Designing a minibinder for a phage antirepressor protein

A tryptophan sits on a helix of our target, a phage antirepressor protein, in a site that also takes in strands and loops. Facing it is a helical minibinder of 86 residues. None of these binders has been made or assayed, so every structure and effect on binding is a prediction.

Target sequence: METKIALFKGRRIRKALHNKEWWFVIADIVEVLTDSVQVGGYIKDMRRRDPELNKGWGQIATPLSIQTEGGVQQLNCANTERITI

Starting binder: QEEFLEKLISALNEAKNMSVSDIDDILDKLLPEYRRIRRRFRERYRGDEDDEEYERYERLLQRLDIVLALIIILRLQKEEEEEEKQ

At the outset, the binder's third helix runs from the target's Arg49, past that tryptophan, Trp57, to Phe24 and Trp22. The second helix meets the target's Phe8, Lys9 and Leu33, and the first reaches its Ile83. Each mutant is built on the best design so far and compared with it.

1. L12F is predicted to strengthen binding greatly. Leu12, on the binder's first helix, touches the target's Ile83, whereas phenylalanine reaches Thr80 and Ile85. The larger ring probably covers this mostly nonpolar patch better. We carry the swap forward.

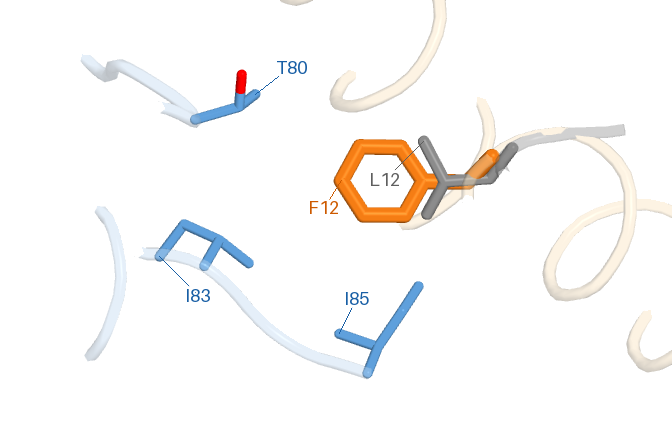
L12F beside the target's Thr80, Ile83 and Ile85, with the old side chain gray, the new one orange and target residues blue. Throughout, dashed lines are the polar contacts of just the one model drawn; a bond that most other predictions lack is treated as absent in the text.

2. With A69V, the modelled interface is essentially unchanged. On the third helix, valine keeps alanine's contact with the target's Trp57 and adds Ile29. There seems to be room for it but little reward, so Ala69 stays.

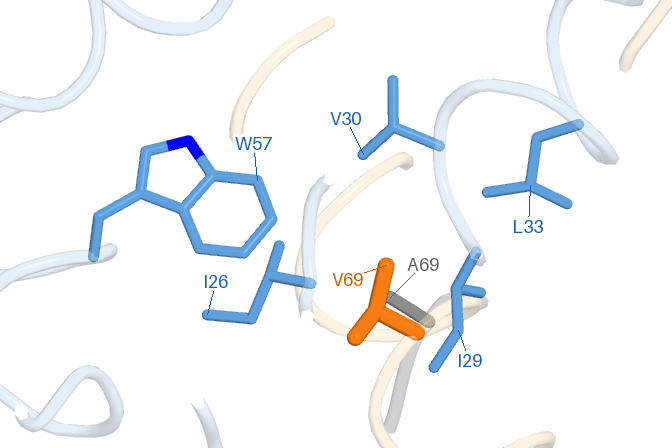
A69V among the target's Ile29, Leu33 and Trp57.

3. Q77F is predicted to destabilize the complex severely. Gln77, on the third helix, lies against the target's Phe24, Asn79 and Thr80, hydrogen bonding to Thr80's backbone and side chain. Phenylalanine only grazes these residues, and the binder's Phe12 loses Thr80 too. A rigid ring may simply fit badly here.

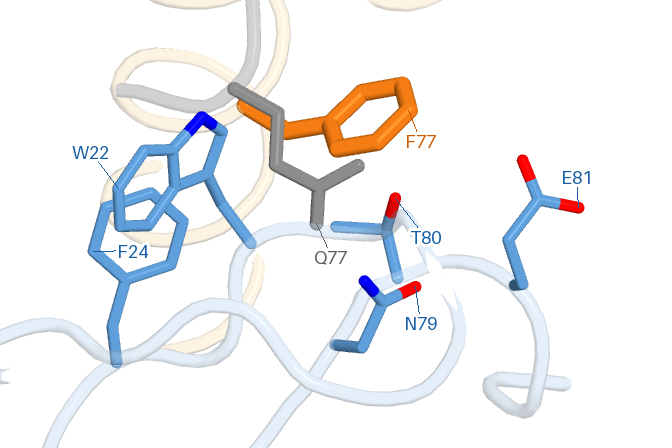
Q77F near the target's Phe24, Asn79 and Thr80.

4. R75L leaves predicted binding about where it was. Arginine and leucine both rest against the target's Phe8 from the third helix, suggesting that this contact needs carbon atoms more than charge. We keep Arg75.

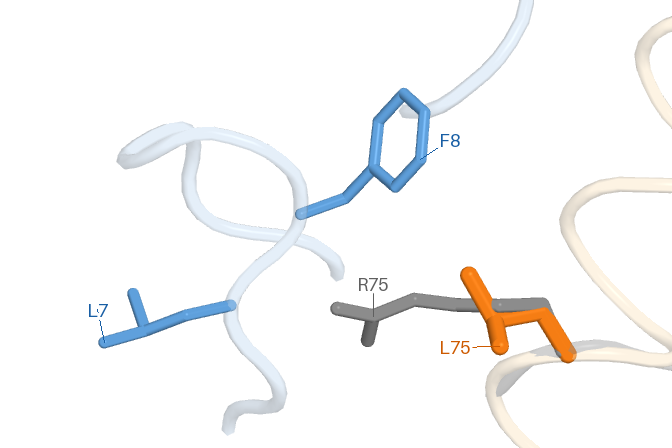
R75L next to the target's Leu7 and Phe8.

5. When I66L, A69N and E80A come together, the modelled interface deteriorates. All are on the third helix. Leu66 keeps the target's Leu53 and Trp57 but loses Gly56, Asn69 puts a polar amide against Trp57, and Ala80 gives up glutamate's salt bridge to the target's Lys15. Any of these could be the cost.

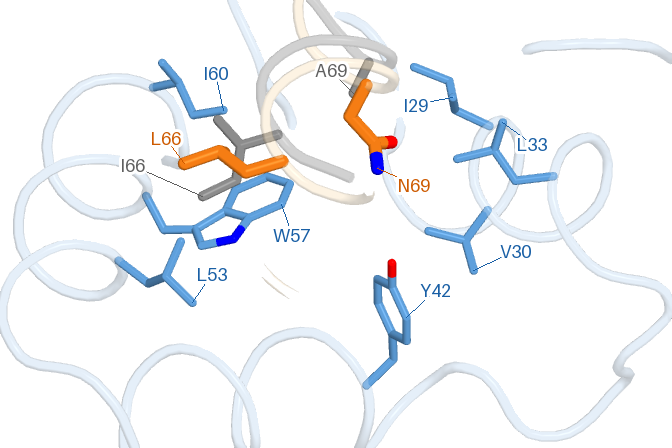
I66L and A69N around the target's Leu53 and Trp57.

6. E49T has no clear effect on predicted binding. The binder's Glu49, in a loop, makes a salt bridge and a backbone hydrogen bond with the target's Arg49, while threonine makes no lasting contact. That pairing appears dispensable, though we retain it.

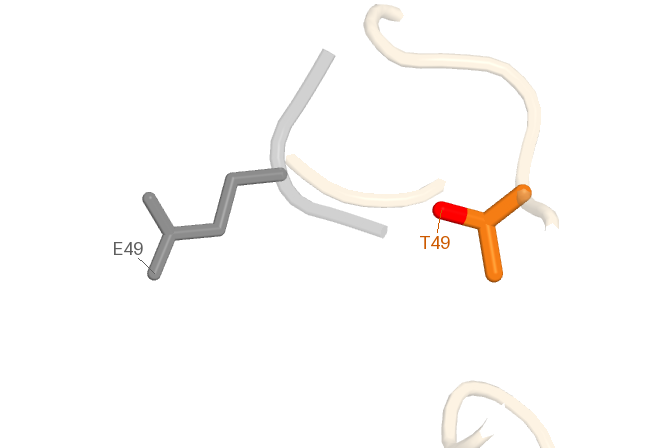
E49T, with the old binder laid onto the new pose and no target residue near enough to draw.

7. L76I is predicted to weaken binding sharply. Leu76, on the third helix, nestles against the target's Ile13 and Phe24. Isoleucine trades Ile13 for Phe8, and the binder's second helix loses contacts with the target's Phe8 and Lys9. The two side chains are isomers, so shape is the likely issue: branching near the backbone may shift how the binder sits.

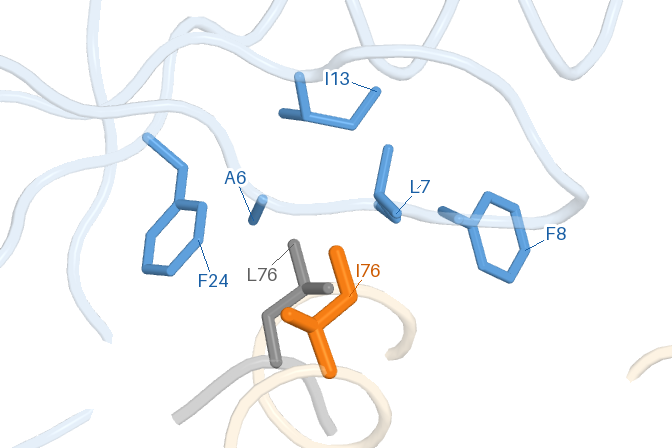
L76I with the target's Phe8, Ile13 and Phe24.

8. Combining Y34I, D65Y and R75V is predicted to destabilize the complex. Ile34, on the second helix, lets go of the target's Leu33, and Val75 lets go of Phe8. On the third helix, Tyr65 spreads over the target's Leu33, Thr34 and Tyr42 but loses aspartate's hydrogen bond to Tyr42. Perhaps the new ring cannot repay these losses.

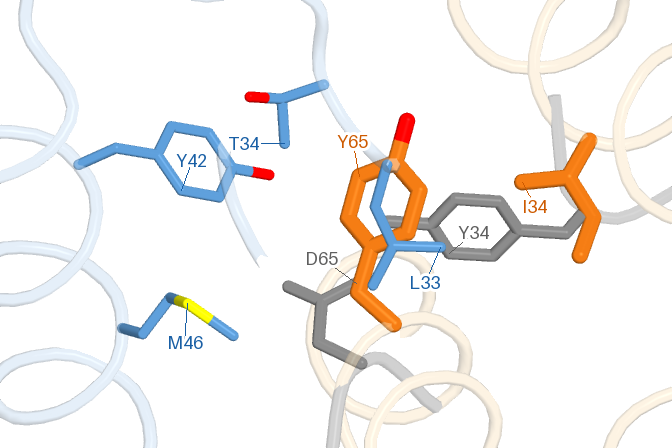
D65Y and Y34I by the target's Leu33, Thr34 and Tyr42.

9. R63M, Q77M and E81D, all on the third helix, leave the modelled interface no better or worse. Position 63 has no stable contact either way, and Asp81 ends a close approach to the target's like-charged Glu81. Met77 keeps the target's Phe24, Asn79 and Thr80 without glutamine's hydrogen bonds, so those bonds look optional. We adopt none of these swaps.

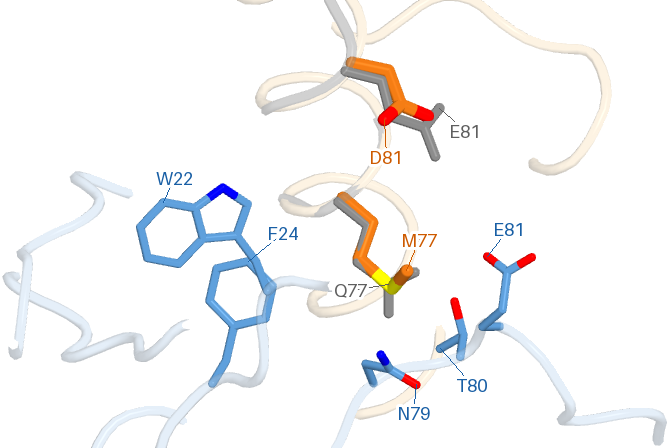
Q77M and E81D near the target's Phe24, Thr80 and Glu81.

10. For R35L, R59E and Q77L, predicted binding again holds level. On the second helix, Leu35 exchanges a hydrogen bond to the backbone of the target's Val32 for contact with Val37. Glu59 loses only glancing contacts around the target's Arg49, and Leu77 settles against its Trp22 and Phe24. Position 77 seems to accept several nonaromatic side chains, but the best design so far stands.

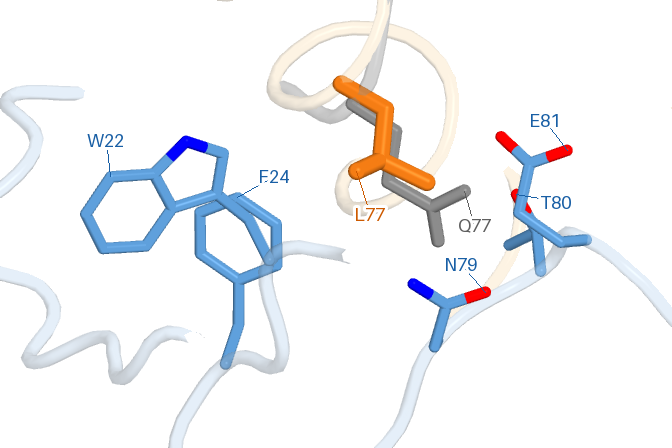
Q77L beside the target's Trp22 and Phe24.

11. R75W is predicted to weaken binding. Tryptophan touches the target's Phe8, as arginine does, but the binder's Arg35 loses its hydrogen bond to Val32, and its Ala69 leaves Trp57. Leucine also lost that Trp57 contact without penalty, so bulk is only a tentative explanation.

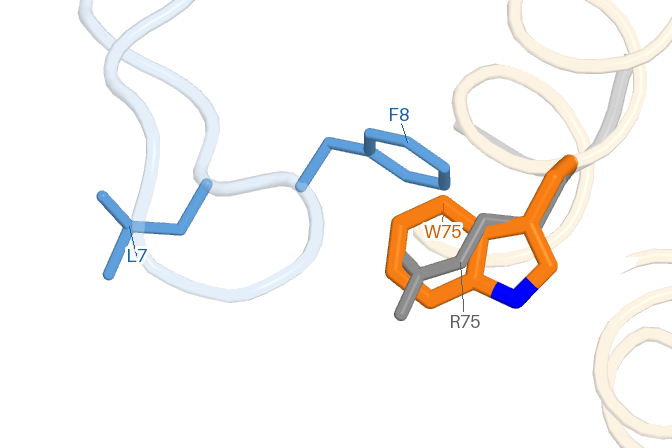
R75W next to the target's Leu7 and Phe8.

12. With E58Y, I73A and Q77E on the third helix, the modelled interface improves. Tyr58 lies against the target's Arg49 in place of a salt bridge, a pairing that can offer cation–π attraction. Ala73 withdraws from most of isoleucine's packing around the target's Phe24, Ile29 and Thr80, while Glu77 preserves glutamine's hydrogen bonds to Thr80. The binder's Phe12 also gains the target's Ile83, perhaps because a smaller residue 73 lets the helices settle differently. We cannot credit any single swap, and all three go forward.

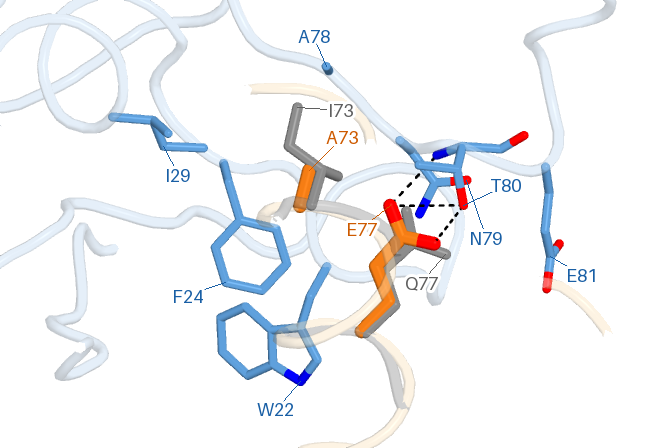
Q77E and I73A among the target's Phe24, Ile29, Asn79 and Thr80.

13. I72L, A73L and L74I, neighbors on the third helix, are predicted to destabilize the complex. Leu72 keeps the target's Phe8 and Leu33 but loses Ile29. Leu73 fills in against its Phe24 and Ala78 through Thr80, and Ile74 touches Thr80 more firmly. Meanwhile the binder's Phe12 loses Thr80 and Ile83, and its Ile9 loses Ile85. Added bulk may be pushing the first helix away.

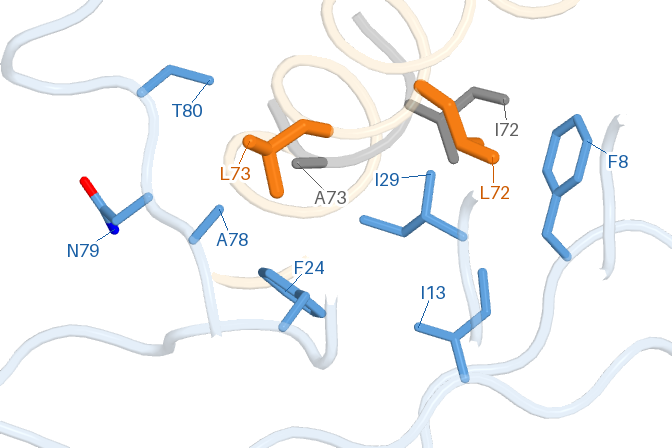
A73L and I72L with the target's Phe8, Phe24, Ile29 and Thr80.

14. E55L, Q62N and E80Q make little difference to predicted binding. Along the third helix, Leu55 gives up a salt bridge to the target's Arg49, and Asn62 keeps Met46 but no longer reaches Tyr42. Gln80 stays against the target's Trp22 and holds Lys15 by a hydrogen bond instead of a salt bridge. Neither charge seems essential, and the best design so far is unchanged.

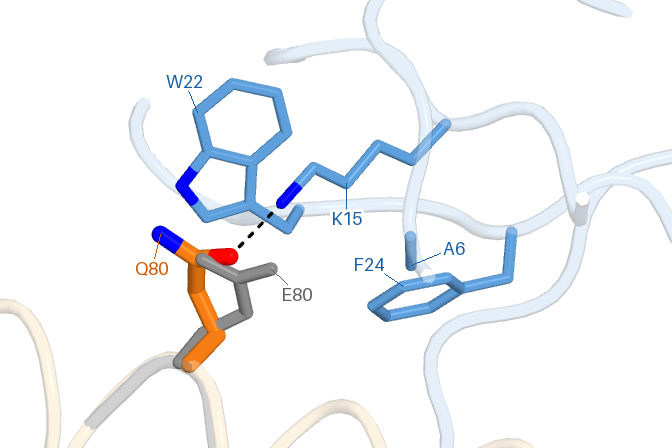
E80Q beside the target's Lys15 and Trp22.

15. Under I9V, I72Q and E80P, the modelled interface deteriorates badly. Val9, on the first helix, still meets the target's Ile85. Gln72 loses Ile29 and brings a polar group between the target's Phe8 and Leu33. Pro80 loses Trp22 and the Lys15 salt bridge, and proline tends to break helices. These last two swaps are the likelier causes, though neither is isolated.

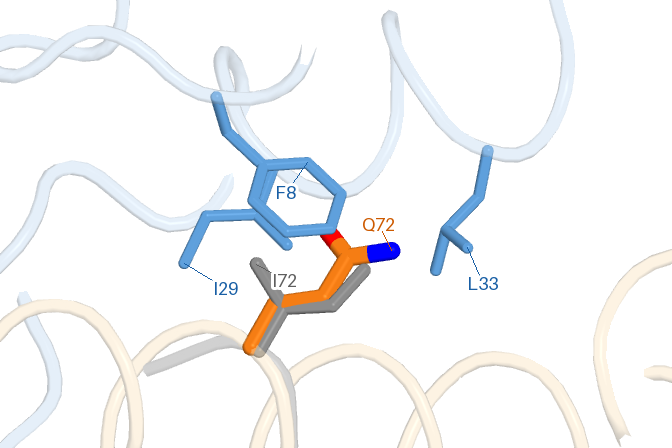
I72Q near the target's Phe8, Ile29 and Leu33.

16. D28N is predicted to leave binding much the same. Asp28, on the second helix, forms a salt bridge with the target's Lys9, which asparagine only brushes. Water may compete for this pair, making it worth little. Asp28 stays.

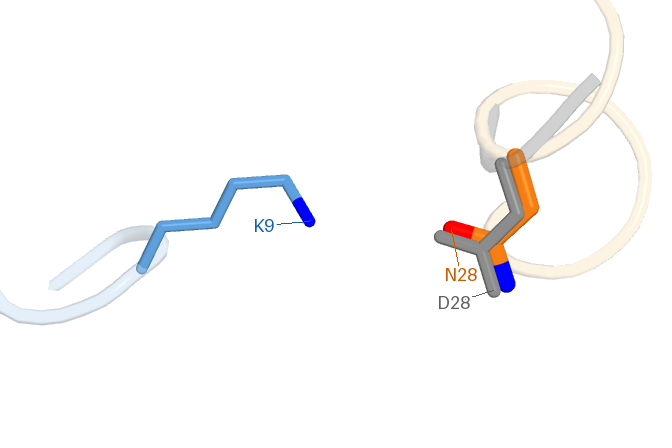
D28N facing the target's Lys9.

The best design overall is mutant 12, carrying L12F, E58Y, I73A and Q77E. It is predicted to bind far more strongly than the starting binder.

Final binder: QEEFLEKLISAFNEAKNMSVSDIDDILDKLLPEYRRIRRRFRERYRGDEDDEEYERYYRLLQRLDIVLALIIALRLEKEEEEEEKQ

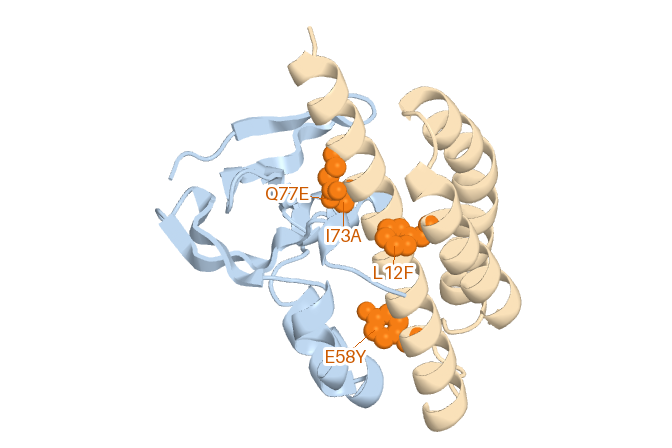
The final complex, with the target pale blue, the binder pale orange and side chains that differ from the start as orange spheres.

So what does this target want? The predictions favor well-fitted nonpolar contacts, most clearly phenylalanine at binder position 12, against the target's Thr80, Ile83 and Ile85, and leucine at 76, against its Ile13 and Phe24. Evidence from combined swaps also supports Ile72 against the target's Phe8, Ile29 and Leu33, and Ile66 near its Trp57. Tyr58, a small residue at 73 and a hydrogen-bonding Glu77 are favored as a set.

The salt bridges from binder positions 28, 49 and 55 appear to matter little. The predictions argue against isoleucine at 76, phenylalanine at 77 and tryptophan at 75 and, less certainly, against polar side chains at 69 or 72, proline at 80 and crowding around 73.